# Side-chain swaps at a minibinder interface with a DUF1579 protein

A proline in a loop stands out among the aromatic and acidic residues of the binding site on this target, a DUF1579 domain-containing protein from Flavobacteriaceae. All structures and binding effects described here are predicted, not measured.

Target sequence: MTKTIDSRFVGKWKGSDEGKVIPGQINFWMMHRKINGTFEIIFETHYEDGTAEQFFETGNWYVIDDVFYEYRESDEQTDAYQFEFLSPQIIQFIEINSDNENLYIFKDYKLIEN

Starting binder, 91 residues: QRELSAEEREEAREISQTHFRPIRRLIREVRNGSDANKSSEDLEAIFDGLEDSAEEQLENSGLNPTVIKELERQLRFKRRKFRRALRALDQ

Computed backbone of the complex, before any changes:
Amino acid sequence: MTKTIDSRFVGKWKGSDEGKVIPGQINFWMMHRKINGTFEIIFETHYEDGTAEQFFETGNWYVIDDVFYEYRESDEQTDAYQFEFLSPQIIQFIEINSDNENLYIFKDYKLIEN
Amino acid sequence: QRELSAEEREEAREISQTHFRPIRRLIREVRNGSDANKSSEDLEAIFDGLEDSAEEQLENSGLNPTVIKELERQLRFKRRKFRRALRALDQ
Repeated sequence: MTKTIDSRFVGKWKGSDEGKVIPGQINFWMMHRKINGTFEIIFETHYEDGTAEQFFETGNWYVIDDVFYEYRESDEQTDAYQFEFLSPQIIQFIEINSDNENLYIFKDYKLIEN
Repeated sequence: QRELSAEEREEAREISQTHFRPIRRLIREVRNGSDANKSSEDLEAIFDGLEDSAEEQLENSGLNPTVIKELERQLRFKRRKFRRALRALDQ
């Protein structure tokens, strides 16, 4: 019941849906999760015709009882994910979807800032 | 646990191609000034029709929530780009 800011998620991360969501399209993202519980994310979508678009989202993130929550400001929706740290630099997320038992699994890879 | 069906994935692809491609084209035409004889109100009405058609397809689709979320995110972004293109056109 208590929201927590788990510092392991903080930082800049990159990832991709690897084309698993929409055939012929692939998303890449750069996620910046901040210690104050906010995030900023840039998506880059590549379409079948070779064009690409970038778009930006913001919101809040937090953990409750080992579930990761991500509130998106643009549509005021909250996504829930199970997660596992495969290493301190690699997080695997599994989307929690009560309407369908499909598993969407993706990974965030921590960017090393120099 | 199961993966998205081939039918679900193909429907998602068709929505993106059928509904989002004309929207991207409209945004490009506005940005390039190709629609110089149309008012901002006319261009907004065209966009609204394309957006409504896409949203209706998504509501009736039965698609996996993950896919719907992705397509809705893309649609919100296209509205933002369209409005930016209109503001640039109006000086």

The binder's helix 1 lies against the target's Pro23, while helix 3 crosses the strands bearing Phe55 and Glu57. Each variant is compared with the parent sequence, the best design up to that point. Swapped residues belong to the binder, and their contact partners to the target.

## Helix 3 and the target's strands

Variant 1 carries Q74F, replacing a helix 3 glutamine that hydrogen-bonds to the target's Gln25. Adding this swap should make predicted binding far weaker. No reliable binding arrangement emerges. In these surroundings, the ring apparently cannot make up for the lost polar contact.

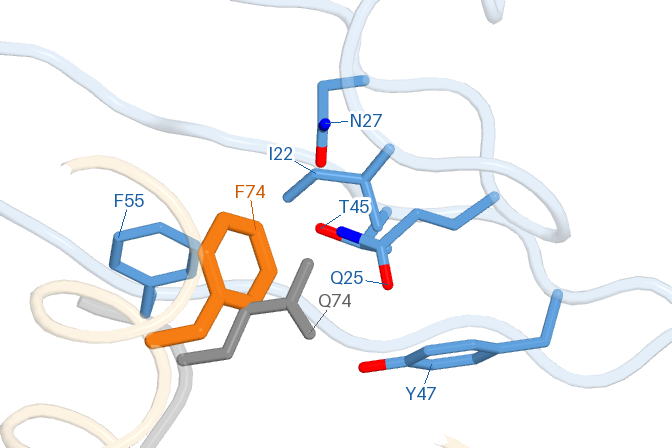
Q74F near the target's Ile22, Gln25, Asn27 and Phe55, with the old side chain gray, the new one orange and target residues blue. Throughout, dashed lines are the polar contacts of just the one model drawn; only those that persist from model to model count as bonds in the text.

Variant 2 combines E3Q, F77L and K81A. Glu3 grazes the target's Asn102, Phe77 rests on Phe55, and Lys81 brushes Glu53. The modelled interface after these swaps is plausibly less stable. Leu77 reaches Phe55 and Glu57, but Gln3 has no steady partner and Ala81 only skims Phe55. Despite new contacts with Pro23 and Asp49, hydrogen bonds to Gln25 and Glu95 disappear, which may explain the decline.

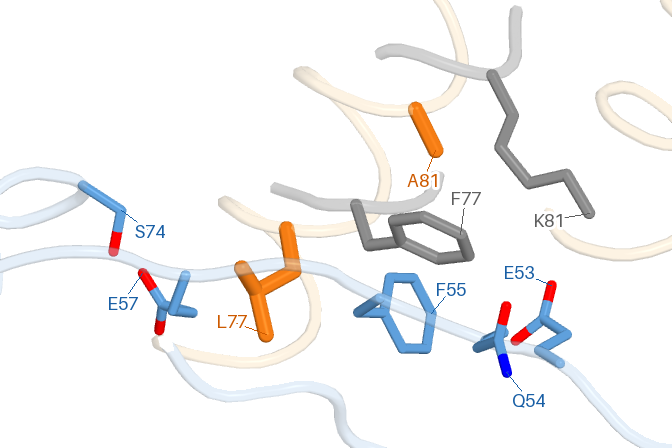
F77L and K81A beside the target's Glu53, Phe55 and Glu57.

Variant 3 makes T66V, E70H and F77M in helix 3. Thr66 contacts the target's Val21 and Tyr104 and hydrogen-bonds to Glu95; Glu70 contacts Val21 and Ile22 and hydrogen-bonds to Asn27; Phe77 meets Phe55. Checked in silico, the set looks like an upgrade, and it becomes the parent sequence. The binder shifts: Val66 only grazes Tyr104, His70 lies against Ile22 and Tyr104, and Met77 spans Phe55 and Glu57. The binder's Leu4 and Ala12 also reach Pro23. Shedding a negative charge near an acidic surface may help, though no swap is isolated.

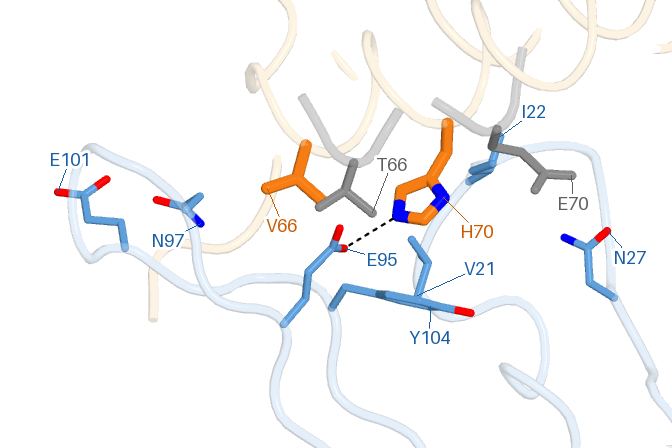
T66V and E70H among the target's Val21, Ile22, Asn27, Glu95 and Tyr104.

## Both helices and the N-terminal loop

Variant 4 brings A12W, R24M, R76Y and M77N. In helix 1, Ala12 touches the target's Pro23, while Arg24 lies along Tyr47 and Glu53, pairs with Asp49 and hydrogen-bonds to Thr51. Arg76 forms a salt bridge with Asp75, and Met77 covers Phe55 and Glu57. Relative to the parent sequence, this variant is predicted to bind worse. Trp12 gains Ile22 and Tyr76 bonds to the Ser74 backbone, but Met24 retains only Tyr47 and Asn77 only Phe55. Lost salt bridges to Asp49, Asp75 and, through the binder's Arg13, Glu48 probably outweigh the gains.

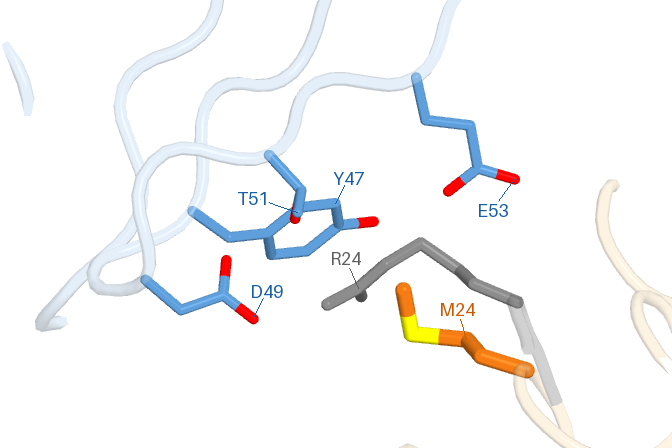
R24M facing the target's Tyr47, Asp49, Thr51 and Glu53.

Variant 5 contains L4V, Q74I and K81R. Leu4, in the N-terminal loop, touches the target's Pro23, and Gln74 bonds to Gln25. Lys81 engages Glu53, Phe55 and the Gln54 backbone. The computed consequence for complex formation is a large loss. Val4 and Arg81 preserve most earlier contacts, though not the Gln54 bond, while Ile74 merely skims Ile22, Gln25 and Phe55. Giving up a hydrogen bond for so little packing is a likely cause.

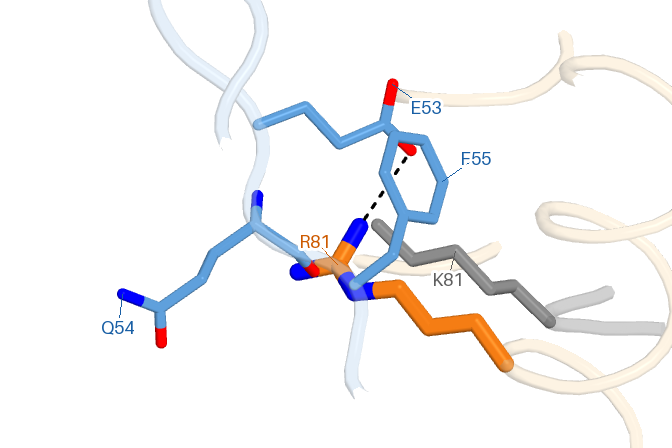
K81R alongside the target's Glu53, Gln54 and Phe55.

Variant 6 introduces R2W, R24L and L71R. Arg2 has no steady partner, Arg24 engages the target's patch around Asp49, and Leu71 in helix 3 rests on Ile22. Together, these swaps are predicted to disfavor binding strongly. The binder finds no dependable placement. Putting a charge against hydrophobic Ile22 while removing one from an acidic patch plausibly mismatches both surfaces.

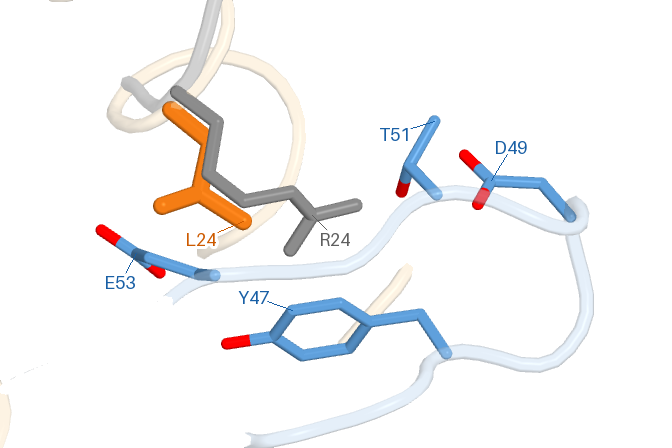
R24L, laid onto the parent's pose, near the target's Tyr47, Asp49, Thr51 and Glu53.

Variant 7 comprises Q1S, R2K and F20L. Gln1 hydrogen-bonds to the backbone of the target's Leu103, Arg2 lacks a regular partner, and Phe20 in helix 1 brushes Tyr47. These swaps are expected to weaken binding. Ser1 only grazes Leu103, and neither Lys2 nor Leu20 makes lasting contact. Small peripheral losses may add up.

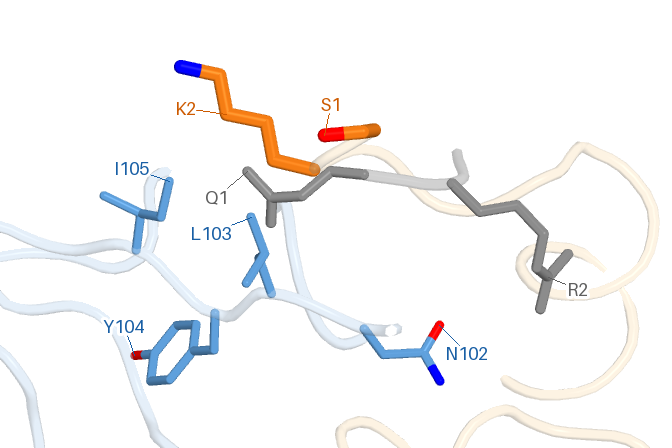
Q1S and R2K beside the target's Asn102, Leu103 and Tyr104.

Variant 8 joins L4S, A12L and Q74H. Leu4 and Ala12 both contact the target's Pro23, and Gln74 bonds to Gln25. The resulting interface is predicted to be far less stable, with no trustworthy bound structure. Disturbing the nonpolar contacts around Pro23 together with the Gln25 bond could be responsible.

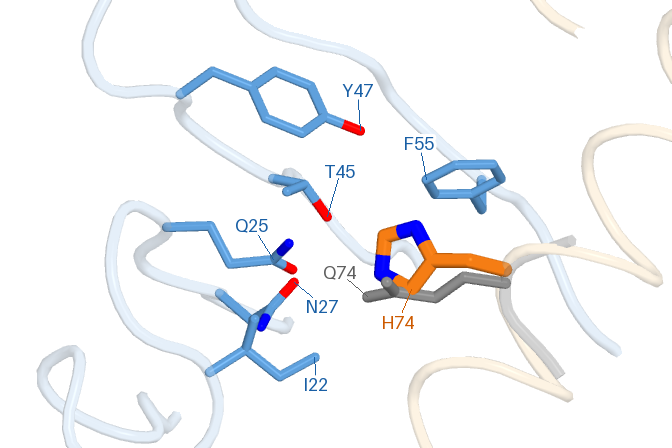
Q74H near the target's Ile22, Gln25, Asn27 and Phe55.

Variant 9 has R2H, R9Q and R24K. Arg2 is largely free, Arg9 in helix 1 leans on the target's Pro23, and Arg24 reaches Tyr47, Asp49, Thr51 and Glu53. In silico, this looks like a downgrade. His2 finds Leu103 and Gln9 keeps Pro23, but Lys24 just brushes Tyr47, so retaining the charge does not retain the contacts. The binder's Ala12 and Arg13 also leave Pro23, and His70 leaves Ile22, suggesting a looser hold on that loop.

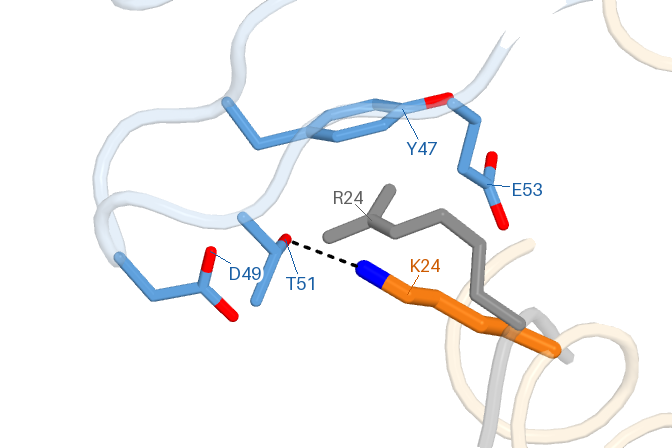
R24K opposite the target's Tyr47, Asp49, Thr51 and Glu53.

Variant 10 carries Q1Y, R9V, S16T and R24H. Gln1 bonds to the target's Leu103 backbone, Arg9 touches Pro23, Ser16 in helix 1 bonds to Gln25, and Arg24 engages the Asp49 patch. It is predicted to bind about as well as the parent sequence, which is retained. Tyr1 lies against Val21 and Leu103, Val9 keeps Pro23, Thr16 grazes Tyr47, and His24 rests on that ring. New packing may offset the lost polar contacts, so the Arg24 salt bridge appears dispensable here.

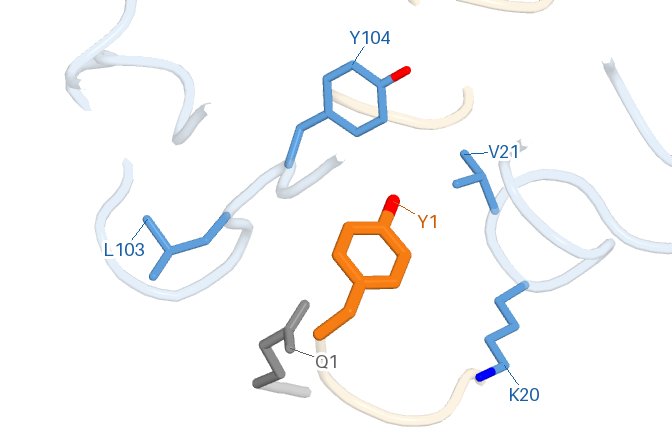
Q1Y near the target's Val21 and Leu103, with the old binder laid onto the new pose.

Variant 11 combines R13N, R21H, H70I and Q74Y. In helix 1, Arg13 touches the target's Pro23 and pairs with Glu48, while Arg21 brushes Asp49. His70 contacts Ile22 and Tyr104, and Gln74 bonds to Gln25. The predicted effect on complex formation is a large loss, leaving no convincing pose. Altering anchors on both helices at once may be too disruptive.

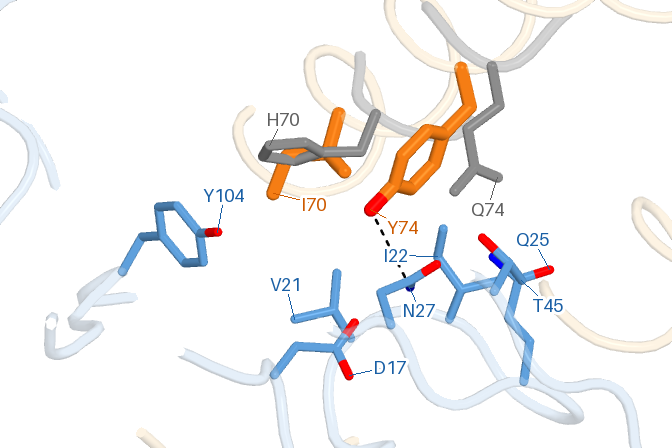
Q74Y and H70I among the target's Ile22, Gln25, Asn27 and Tyr104.

Variant 12 makes only Q1M, where the glutamine bonds to the target's Leu103 backbone. The swap has a roughly neutral influence on modelled binding and is not carried forward. Met1 touches Val21 and bonds to Leu103 backbone to backbone, a contact that needs no particular side chain and may explain the tolerance.

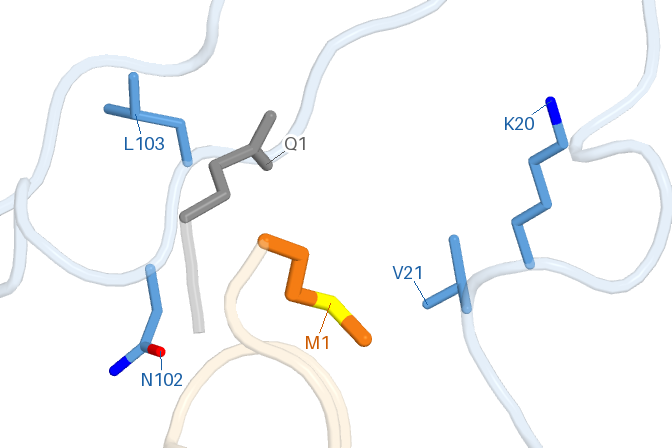
Q1M near the target's Val21 and Leu103, with the old binder laid onto the new pose.

Variant 13 makes only R9D, at an arginine leaning on the target's Pro23. Adding it should make predicted binding tighter, and it joins the parent sequence. Asp9 touches the same proline, so the contacts do not explain the improvement.

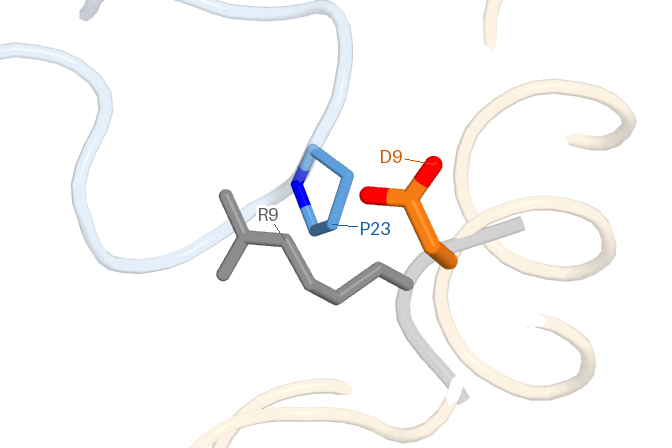
R9D next to the target's Pro23.

## Around the target's Gln25, Phe55 and Glu57

Variant 14 brings S16G, V66D, Q74A and R80I. Ser16 now engages the target's Gln25 and Tyr47, Val66 contacts Asn102 and Tyr104, and Gln74 bonds to Gln25 and Asn27. Arg80 in helix 3 touches Ser74 and bonds to the Phe56 backbone. The modelled interface is far less stable, and no credible pose remains. Plausibly, glycine and alanine leave Gln25 without a partner or replacement packing, while Asp66 brings negative charge toward an acidic region.

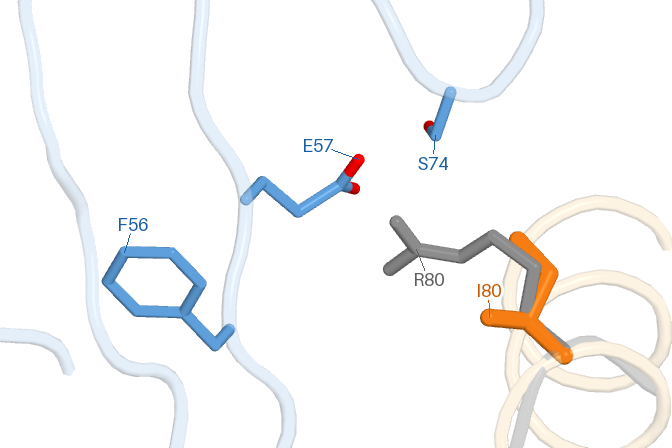
R80I, laid onto the parent's pose, beside the target's Phe56, Glu57 and Ser74.

Variant 15 contains S16Q, L71F, Q74F and R80N. Ser16 and Gln74 share the target's Gln25, with Gln74 also bonding to Asn27; Leu71 rests on Ile22; and Arg80 meets Phe56 and Ser74. By computation this looks like an upgrade, and all four swaps enter the parent sequence. Gln16 bonds to Gln25 and the Pro23 backbone, Phe71 keeps Ile22, Phe74 nestles against Ile22, Asn27 and Phe55, and Asn80 bonds to Ser74.

Q74F alone was strongly unfavorable in the starting design, so context evidently matters. Gln16 may satisfy Gln25 while the two rings cover Ile22, although swaps adopted earlier could also contribute.

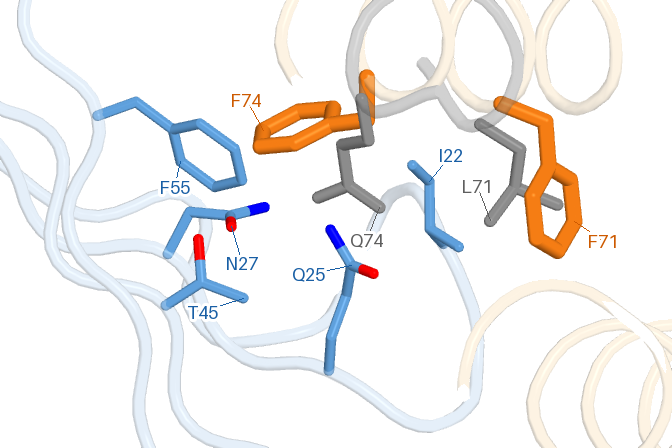
Q74F and L71F near the target's Ile22, Gln25, Asn27 and Phe55.

Variant 16 carries only M77W, replacing a methionine that spans the target's Phe43, Phe55 and Glu57. Relative to the parent sequence, it is expected to bind worse. Trp77 reaches the same residues, but the binder loses its Lys20 contact and hydrogen bonds to Glu95 and Ser74. The rigid, bulky indole may push neighboring contacts out of position.

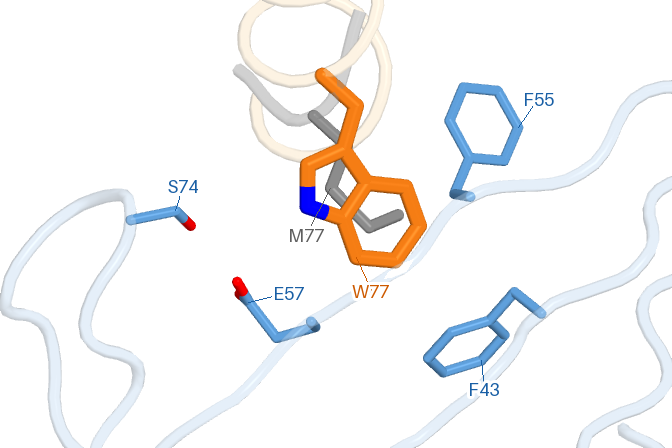
M77W against the target's Phe43, Phe55 and Glu57.

Variant 17 introduces P65E, R73K and K81L along helix 3. Pro65 grazes the target's Asp99, Arg73 lies against the like-charged Arg72, and Lys81 engages Glu53, Gln54 and Phe55. The computed consequence is a gain, and this becomes the parent sequence. Glu65 bonds to Ser98 despite the nearby negative Asp99. Lys73 remains beside Arg72 but adds a salt bridge to Asp79, and Leu81 keeps only Phe55. The binder's Asn80 switches its bond from Ser74 to Glu57. The new polar pairings and nonpolar cover for Phe55 may share the credit.

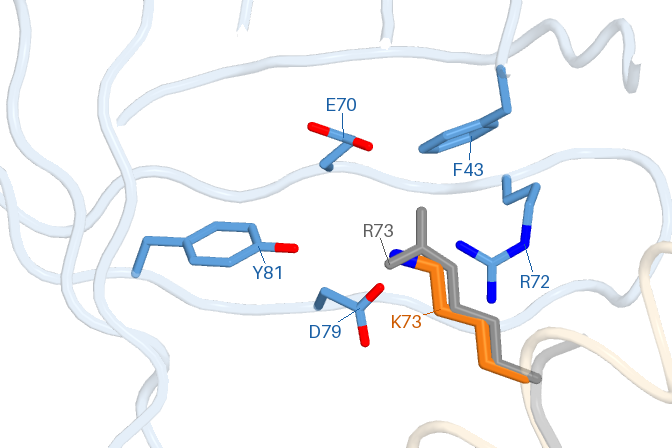
R73K near the target's Phe43, Arg72 and Asp79.

Variant 18 comprises R13F, R24V, V66N and F74M. Arg13 engages the target's Pro23 and Glu48; Arg24 meets Tyr47, Asp49 and Glu53; Val66 touches Asn102; and Phe74 contacts Ile22, Asn27 and Phe55. These swaps strongly disfavor binding in the prediction, which yields no reliable complex. Removing the helix 1 salt bridges along with a central ring is a likely reason.

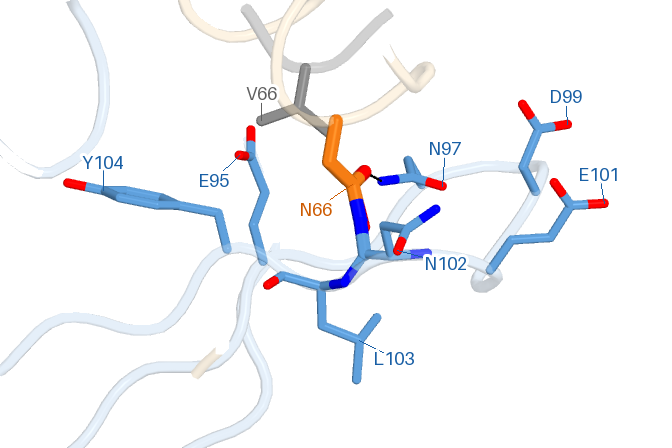
V66N near the target's Glu95, Asn102 and Tyr104.

## What the target asks of a binder

Variant 17 is the best design overall, with a confidently modelled interface and far better predicted binding than the start. It carries R9D, S16Q, P65E, T66V, E70H, L71F, R73K, Q74F, F77M, R80N and K81L.

Final sequence: QRELSAEEDEEAREIQQTHFRPIRRLIREVRNGSDANKSSEDLEAIFDGLEDSAEEQLENSGLNEVVIKHFEKFLRMKRNLFRRALRALDQ

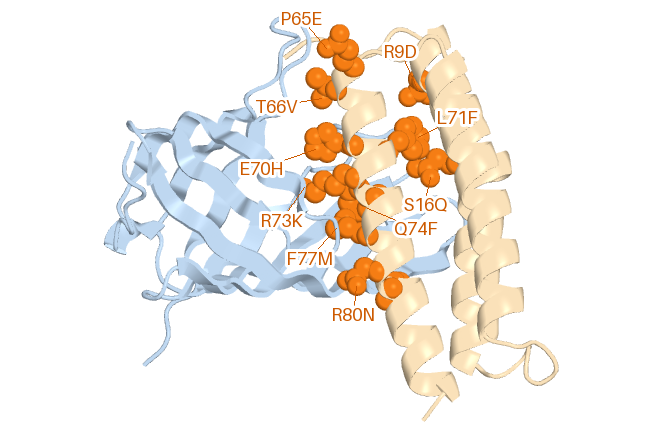
The final complex, with the target pale blue, the binder pale orange and side chains that differ from the start as orange spheres.

The predictions favor a mostly hydrophobic center on helix 3. The binder's His70, Phe71 and Phe74 cover the target's Ile22, flexible Met77 spans Phe43 and Phe55, and Leu81 adds cover for Phe55. Phe74 is favored only in company that includes Gln16, a hydrogen-bond partner for the target's Gln25. The target's Pro23 is surrounded by the binder's Leu4, Asp9, Ala12 and Arg13, with aspartate preferred over arginine at position 9.

Around this center, the favored design sets positive side chains against the target's acids: Arg13 with Glu48, Arg24 with Asp49, Lys69 with Asp79 and Glu95, Lys73 with Asp79, Arg76 with Asp75, and Lys78 with Glu53. Most of these assignments rest on modelled contacts or grouped swaps, and binder position 1 appears fairly tolerant.

The predictions argue against tryptophan at binder position 77, against replacing Gln74 without supporting changes, and, less certainly, against stripping several salt bridges together or placing arginine against the target's Ile22.